The target was a Roadblock/LC7 domain protein from Rhodobacterales.

Target sequence: MSLSERLDELRHVVPSCTLASFGDISTGLALRTSASDLYKQEYLDEVLRQASANFELSDLMSDDNDLVILAMPDEIRIFVRSLADNPDVVCCICDEASDVSLATRSARNILSDLAGAM

Starting minibinder sequence: SSKVRFIEFVGKYEDPKLKSAAEEIRAALAKIPKDATDEEIAEAIKEAKRSAYESSNLSEEEKKEFAEEARKEAFSQ

Predicted complex (target, then binder):
């Protein structure tokens, strides 16, 4: 199953998930995206840059942070990075009624599988 | 453990009623135990929002403004 197909699967099984993106946290570039709507590339890259900025902030508090959750009134953003020595990140954007733990597990599985493929 | 995480509520507000709701949510998120499971984190976020909406008695218009301002803030960093 391709990375794009795995992102599509995540977005469809996680309730209210409207965007699932894979990217490079060191460059802030979105490399593969599954979305319920058409988004401009600059929006997708902004999401990756947001993930990068929040992981930089979280690193000030702990070296082992693999998860950032940004809660908003009607949206939840879930950023998961690889703890392997690579810059891989999965970003999920979900509406108010979401399964955060399913999104997190699914994202970790994608990242783990990519790291193991080396 | 591999479940180290960073949880934050996004939104800055001038309206005192909305600001108070946001501060209540942030305080609740700050109390989430370090050893909370992903399921416990998800429930804590949901409960923090529910409690803040109840205690602040937000109207539907105020809930809409609450969400819109958070989205604007999300891309101002």
């Amino acid at each position: 199953m391709s990375l794009s197909e795995r992102l599509d699967e995540l977005r469809h099984v996680v309730p209210s998930c409207t965007l699932a993106s894979f990217g490079d946290i060191s460059t802030g570039l979105a490399l593969r995206t599954s979305a319920s709507d058409l988004y401009k590339q600059e929006y997708l890259d902004e999401v990756l840059r947001q993930a990068s900025a929040n992981f930089e902030l979280s690193d000030l508090m702990s070296d082992d942070n693999d998860l950032v959750i940004l809660a908003m009134p009607d949206e939840i953003r879930i950023f998961v990075r690889s703890l392997a020595d690579n810059p891989d990140v999965v970003c999920c954007i979900c509406d108010e009624a979401s399964d955060v733990s399913l999104a997190t597990r699914s994202a970790r599985n994608i990242l783990s599988d990519l790291a193991g493929a080396m | 453990s591999s479940k180290v995480r960073f949880i934050e509520f996004v939104g800055k507000y001038e309206d005192p009623k909305l600001k108070s709701a946001a501060e209540e949510i942030r305080a609740a998120l700050a109390k989430i135990p370090k050893d909370a499971t992903d399921e416990e984190i998800a429930e804590a976020i949901k409960e923090a929002k529910r409690s803040a909406y109840e205690s602040s008695n937000l109207s539907e218009e105020e809930k809409k403004e609450f969400a819109e301002e958070a989205r604007k803030e999300a891309f101002s960093q």

Every structure and effect on binding described here was computed, not measured in an experiment.

## Variant 1: positions 5 and 49

With Arg5Phe and Lys49Ile, the binder was predicted to bind more tightly than at the start, and both swaps were kept. Phe5, on the binder's strand, lay against target Leu67 as the arginine had, plausibly a better hydrophobic match. In helix 2, Ile49 gave up the lysine's hydrogen bond to the backbone of target Met72. Neither swap could be credited alone.

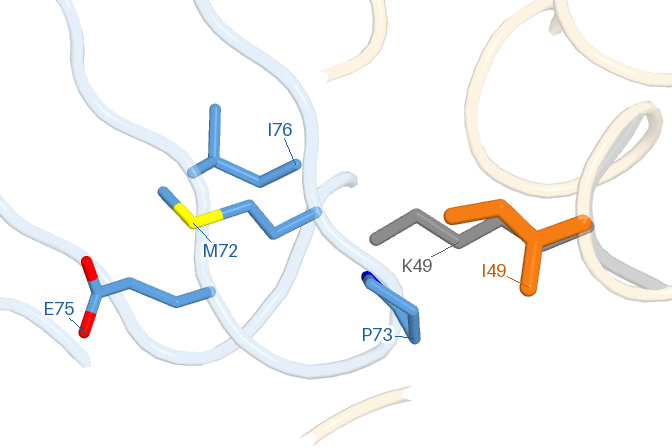
Lys49Ile, with the old side chain gray, the new one orange, and target Met72, Pro73, Glu75 and Ile76 blue. In every panel, a dashed line is a polar contact in that particular model; the discussion ignores those that don't recur across predictions.

## Variant 2: positions 6, 8 and 38

Phe6Glu, Glu8Gln and Asp38Glu raised computed binding and were carried forward. Binder position 6 lost its packing against target Leu57, Ser58 and Val68 but kept its backbone hydrogen bonds, suggesting that strand pairing mattered more than the ring. Gln8 added a hydrogen bond to target Asn54 and contact with Leu70, while Glu38 preserved a salt bridge to target Arg108.

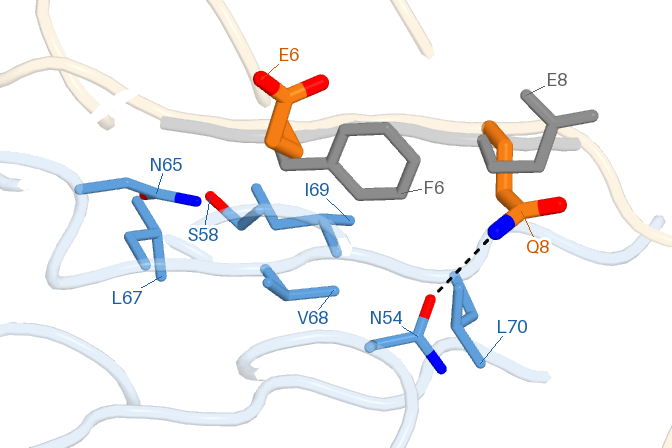
Phe6Glu and Glu8Gln, with target Asn54, Ser58 and Leu67 to Leu70.

## Variant 3: positions 49 and 74

Ile49Leu with Ala74Tyr brought a large predicted loss, and the binder could not be placed reliably on the target. Ala74, in helix 3, had rested on target Met72, and Ile49 on target Pro73. Tyrosine may have been too bulky, but there were no dependable new contacts to confirm this.

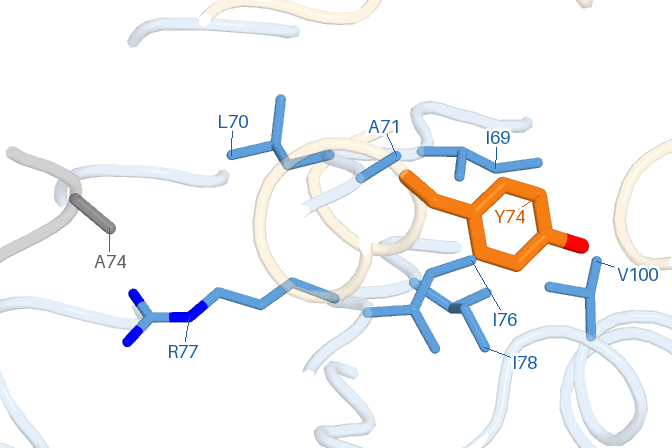
Ala74Tyr laid onto the earlier design's pose, with target Leu70, Ala71, Ile76 and Arg77.

## Variant 4: positions 4, 6, 42 and 74

Val4Lys, Glu6Lys, Ala42Gly and Ala74Leu gave a predicted gain, and this became the best design so far. Where alanine had met only target Met72, Leu74 also reached Gln50 and Arg77, probably filling spare room. Lys6 maintained the strand pairing, whereas Lys4 and Gly42 made little contact. Elsewhere, binder Lys46 gained a hydrogen bond to the backbone of target Ala97, and binder Ile45 settled against target Ile69.

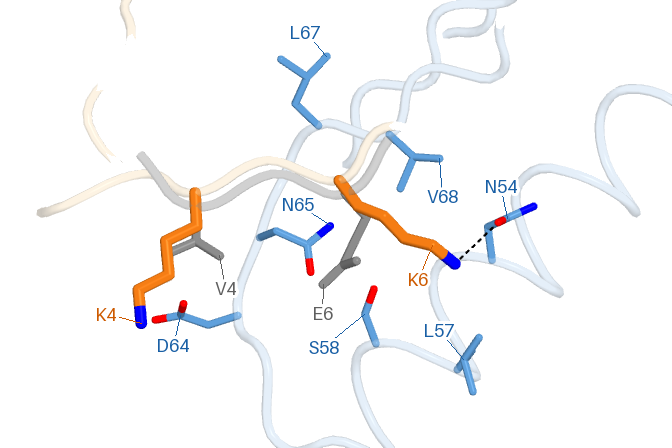
Glu6Lys and Val4Lys, with target Ser58, Asp64, Asn65 and Leu67.

## Variant 5: positions 3, 4 and 45

Lys3Phe, Lys4Leu and Ile45Asn left computed binding about level with variant 4 and were not kept. In the binder's opening loop, Phe3 found target Leu83 and Leu4 met target Asn65. Polar Asn45 lost the isoleucine's hydrophobic contact with target Ile69, so the effects may have cancelled.

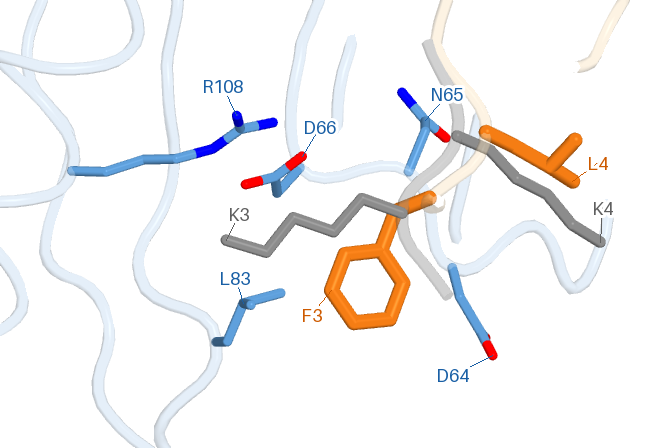
Lys4Leu and Lys3Phe, with target Asp64, Asn65, Asp66 and Leu83.

## Variant 6: positions 46 and 67

Lys46Met and Ala67Ile made no appreciable difference to predicted binding, so variant 4 stood. Met46 lay against target Ala97 and Ser98 without the lysine's hydrogen bonds to their backbone. Binder Ile67 extended the alanine's contact with target Asp74 to Pro73, perhaps compensating.

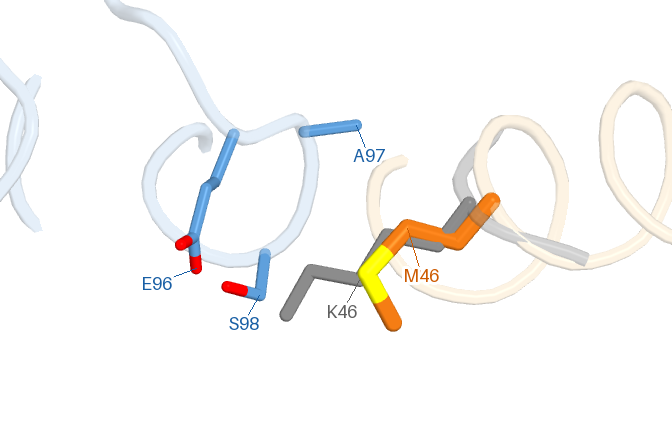
Lys46Met, with target Glu96, Ala97 and Ser98.

## Variant 7: positions 6 and 66

After Lys6Gln and Phe66Val, computed binding went down. Gln6 stayed paired with the target strand and even added a hydrogen bond to target Ser58. Binder Val66 still touched target Pro73, but a small branched side chain probably covered the proline less well than a flat ring.

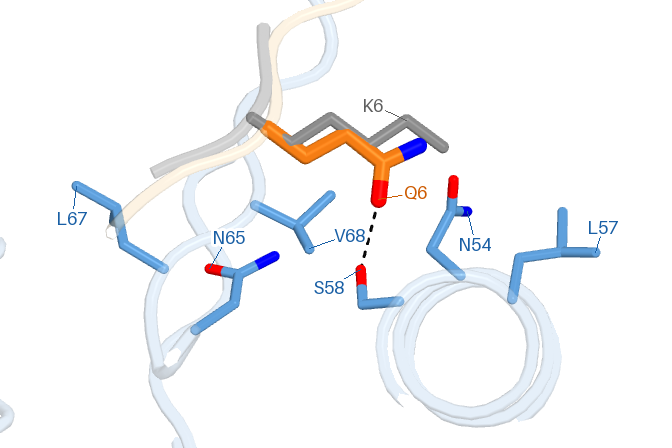
Lys6Gln, with target Asn54, Leu57, Ser58 and Leu67.

## Variant 8: positions 41, 74 and 75

The variant with Ile41Arg, Leu74Met and Phe75Leu was predicted to bind much more weakly. Met74 retained the leucine's partners, but binder Leu75 only grazed target Tyr43, where phenylalanine had covered both Tyr43 and Glu46. Losing that ring was one plausible cause, and placing charged Arg41 near hydrophobic target Leu67 was another.

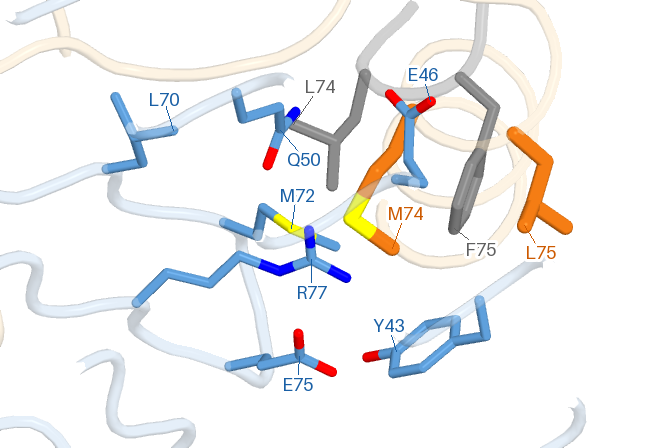
Leu74Met and Phe75Leu, with target Tyr43, Glu46, Gln50, Met72 and Arg77.

## Variant 9: positions 9, 10, 41 and 77

Phe9Tyr, Val10Gln, Ile41Met and Gln77Leu sharply lowered computed binding. Tyr9 still lay on target Ala71, Met72 and Pro73, and Gln10 kept the valine's contacts. Met41 gained packing against target Leu67 and Ile69, while binder Leu77 had no lasting partner. These contacts did not explain the loss, though tyrosine's hydroxyl may have suited that nonpolar patch poorly.

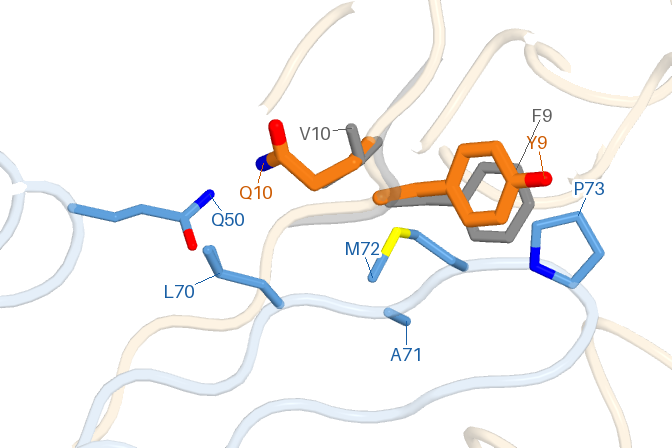
Phe9Tyr and Val10Gln, with target Leu70 to Pro73.

## Variant 10: positions 4 and 10

Lys4Met and Val10Pro produced a predicted loss. Met4, like the lysine, only brushed the target. Pro10 stayed against target Met72 but lost the backbone hydrogen bond to Ala71. Proline has no amide hydrogen to donate, so it probably cut the strand pairing short.

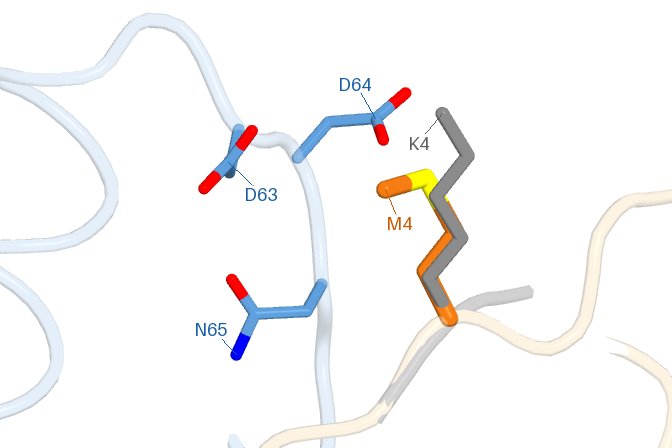
Lys4Met, with target Asp63, Asp64 and Asn65.

## Variant 11: positions 4, 8 and 9

With Lys4Thr, Gln8Met and Phe9Tyr, computed binding fell steeply. Thr4 gained a hydrogen bond to the backbone of target Asn65, and Met8 and Tyr9 kept their predecessors' partners, so the contacts offered no explanation. Phe9Tyr was shared with variant 9, which added suspicion without isolating it.

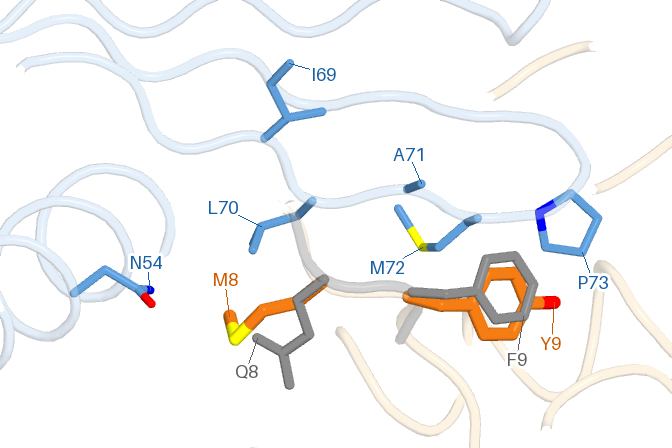
Gln8Met and Phe9Tyr, with target Asn54 and Ile69 to Pro73.

## Variant 12: positions 13, 39 and 70

Tyr13Asn, Glu39Ala and Ala70Arg caused a large predicted loss. Binder positions 13 and 39 had little target contact before or after. Arg70 reached target Pro73 as well as Met72, but a long, charged side chain may have fitted badly where alanine had sat. Helix 2 of the binder also lost interactions with target Glu96 and Ala97.

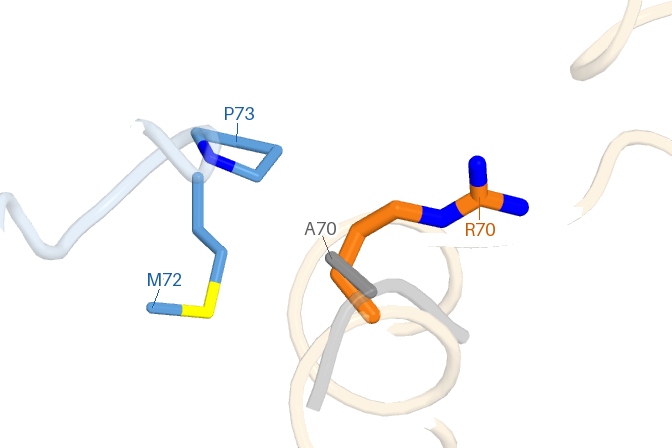
Ala70Arg, with target Met72 and Pro73.

## Variant 13: positions 9, 39 and 67

Phe9Met, Glu39Met and Ala67Tyr weakened predicted binding. Met9 held on to target Pro73 but no longer covered Ala71 or Met72, and Met39 stayed peripheral. Binder Tyr67 added a hydrogen bond to target Glu75, apparently too little to offset the missing ring at position 9.

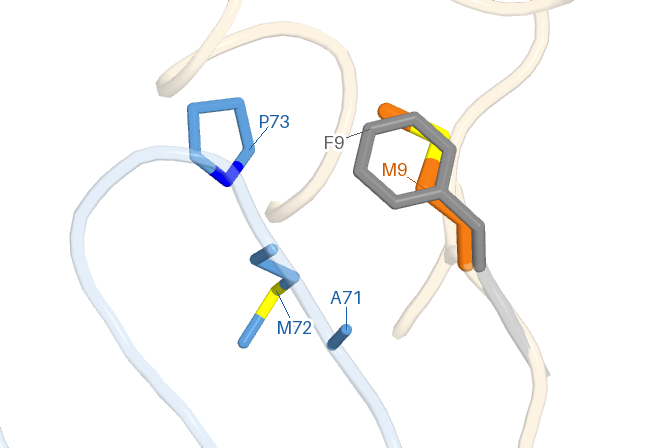
Phe9Met, with target Ala71, Met72 and Pro73.

## Variant 14: positions 10, 38, 46 and 74

Carrying Val10Trp, Glu38Met, Lys46Ser and Leu74Asp, the binder was predicted to bind more weakly. Trp10 kept the valine's contacts, but Met38 forfeited the salt bridge to target Arg108, and short Ser46 scarcely reached target Ala97 and Ser98. Binder Asp74 traded the leucine's packing for a negative charge near target Glu46. Any of these losses could have contributed.

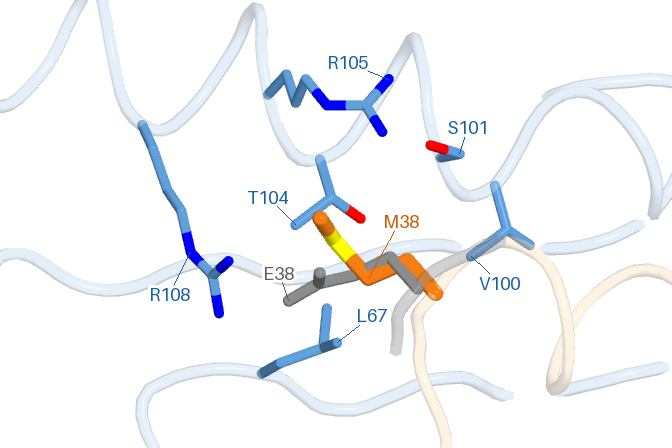
Glu38Met, with target Ser101, Thr104 and Arg108.

## Variant 15: positions 46 and 66

Lys46Gln and Phe66Tyr sent computed binding far down. Gln46 reproduced the lysine's hydrogen bonds, and Tyr66 stayed on target Pro73, so the contacts left the result unexplained. Removing the charge seemed the less likely cause, since uncharged Met46 had been tolerated in variant 6.

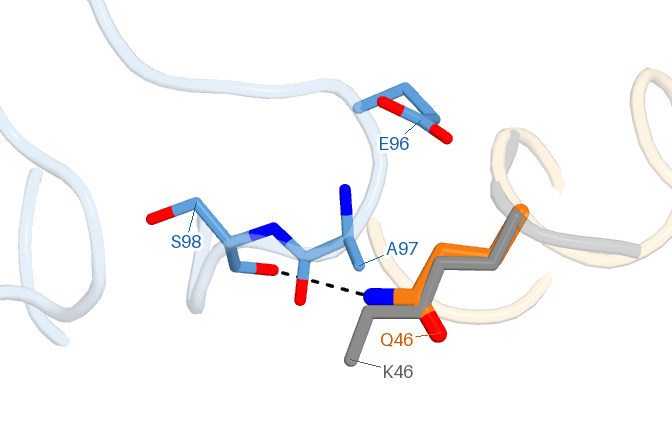
Lys46Gln, with target Glu96, Ala97 and Ser98.

## Variant 16: positions 4 and 74

Lys4Ser and Leu74Gln led to a predicted loss. Binder position 4 remained at the fringe, while Gln74 touched target Met72 but not Gln50 or Arg77. Binder Val10 also slipped off target Met72. A polar amide apparently filled this site less well than leucine.

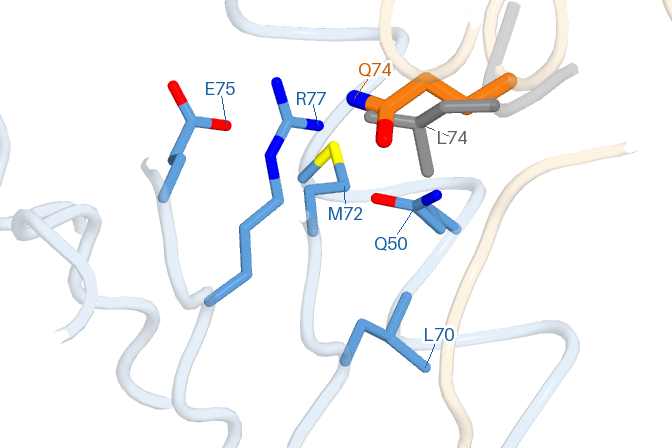
Leu74Gln, with target Gln50, Met72 and Arg77.

## Variant 17: positions 53 and 66

With Tyr53Trp and Phe66Met, computed binding was essentially unchanged, and neither swap was kept. Met66 took over the ring's contact with target Pro73, and Trp53 leaned on that proline, which the tyrosine had only skimmed. Together they may have supplied equivalent hydrophobic cover.

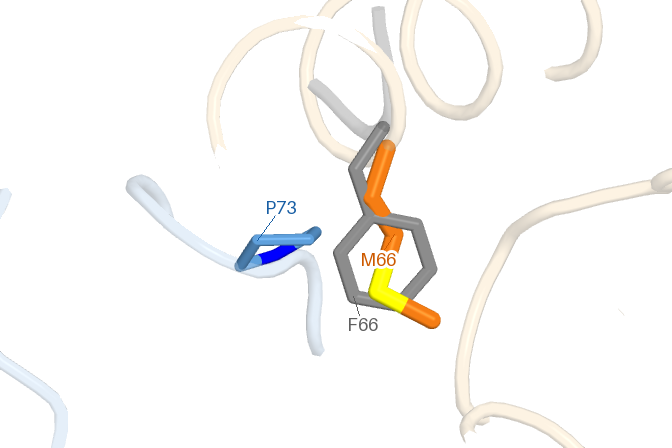
Phe66Met, with target Pro73.

## Variant 18: positions 4, 7, 8 and 39

Lys4Arg, Ile7Ala, Gln8Arg and Glu39Lys held predicted binding about steady and were not adopted. Ala7 gave up most of the contact with target Ile69, while Arg8 retained the backbone pairing and lay against target Leu70. Arg4 and Lys39 stayed marginal. Intact strand pairing may have accounted for this tolerance.

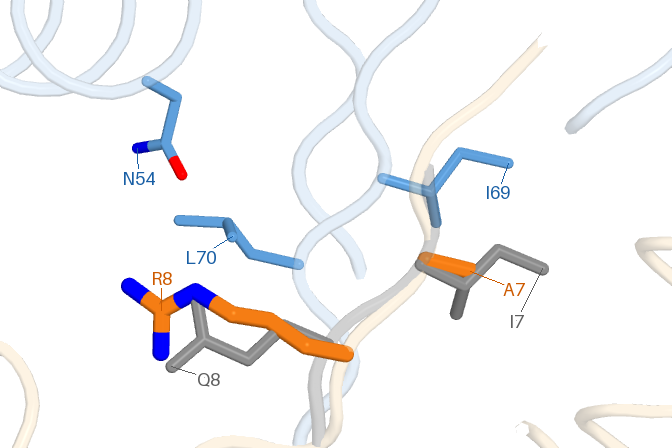
Gln8Arg and Ile7Ala, with target Asn54, Ile69 and Leu70.

## Variant 19: positions 9, 13 and 45

Phe9Met, Tyr13Ile and Ile45Tyr made predicted binding much weaker. Met9 again lost target Ala71 and Met72, and Ile13 made no consistent contact. Tyr45 left target Ile69 for Ala71, Ile76 and Glu96 and hydrogen-bonded to the Met72 backbone. Its bulk may have displaced binder Lys46 and Ile49, which both lost interactions.

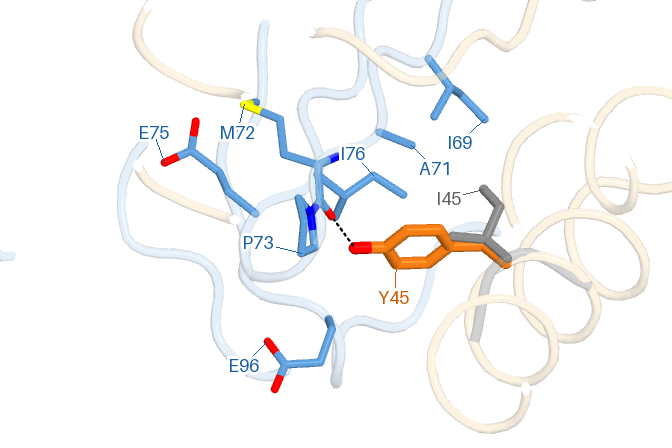
Ile45Tyr, with target Ile69, Ala71, Met72, Ile76 and Glu96.

## The best design and what the predictions favored

Variant 4 was the best overall, predicted to bind far more tightly than the starting design. It carried Val4Lys, Arg5Phe, Phe6Lys, Glu8Gln, Asp38Glu, Ala42Gly, Lys49Ile and Ala74Leu.

Final sequence: SSKKFKIQFVGKYEDPKLKSAAEEIRAALAKIPKDATEEEIGEAIKEAIRSAYESSNLSEEEKKEFAEEARKELFSQ

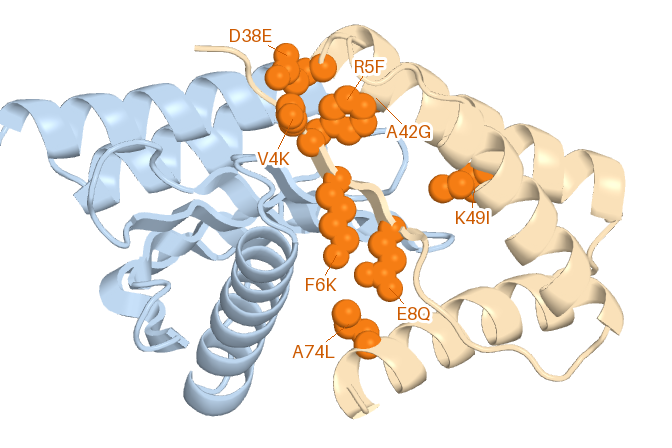
The final complex, with the target pale blue, the binder pale orange, and side chains that differ from the start as orange spheres.

The predictions favored a binder whose backbone at positions 6, 8 and 10 paired with target Leu67, Ile69 and Ala71, with polar side chains acceptable at 6 and 8 and Phe5 lying on target Leu67. Around target Met72 and Pro73, they favored nonpolar binder residues of fitting size: phenylalanine at 9, a hydrophobic side chain at 66, alanine at 70 and leucine at 74. Further support came from a ring at binder position 75 against target Tyr43, an acid at 38 facing target Arg108, and binder Arg71, never varied, forming salt bridges with target Asp74 and Glu75.

Because swaps always came in groups, each single-position preference was an inference. On that basis, the binder residues to avoid were proline at 10, tyrosine or methionine at 9, tyrosine or valine at 66, arginine at 70, a polar or bulky aromatic side chain at 74, and leucine in place of the ring at 75.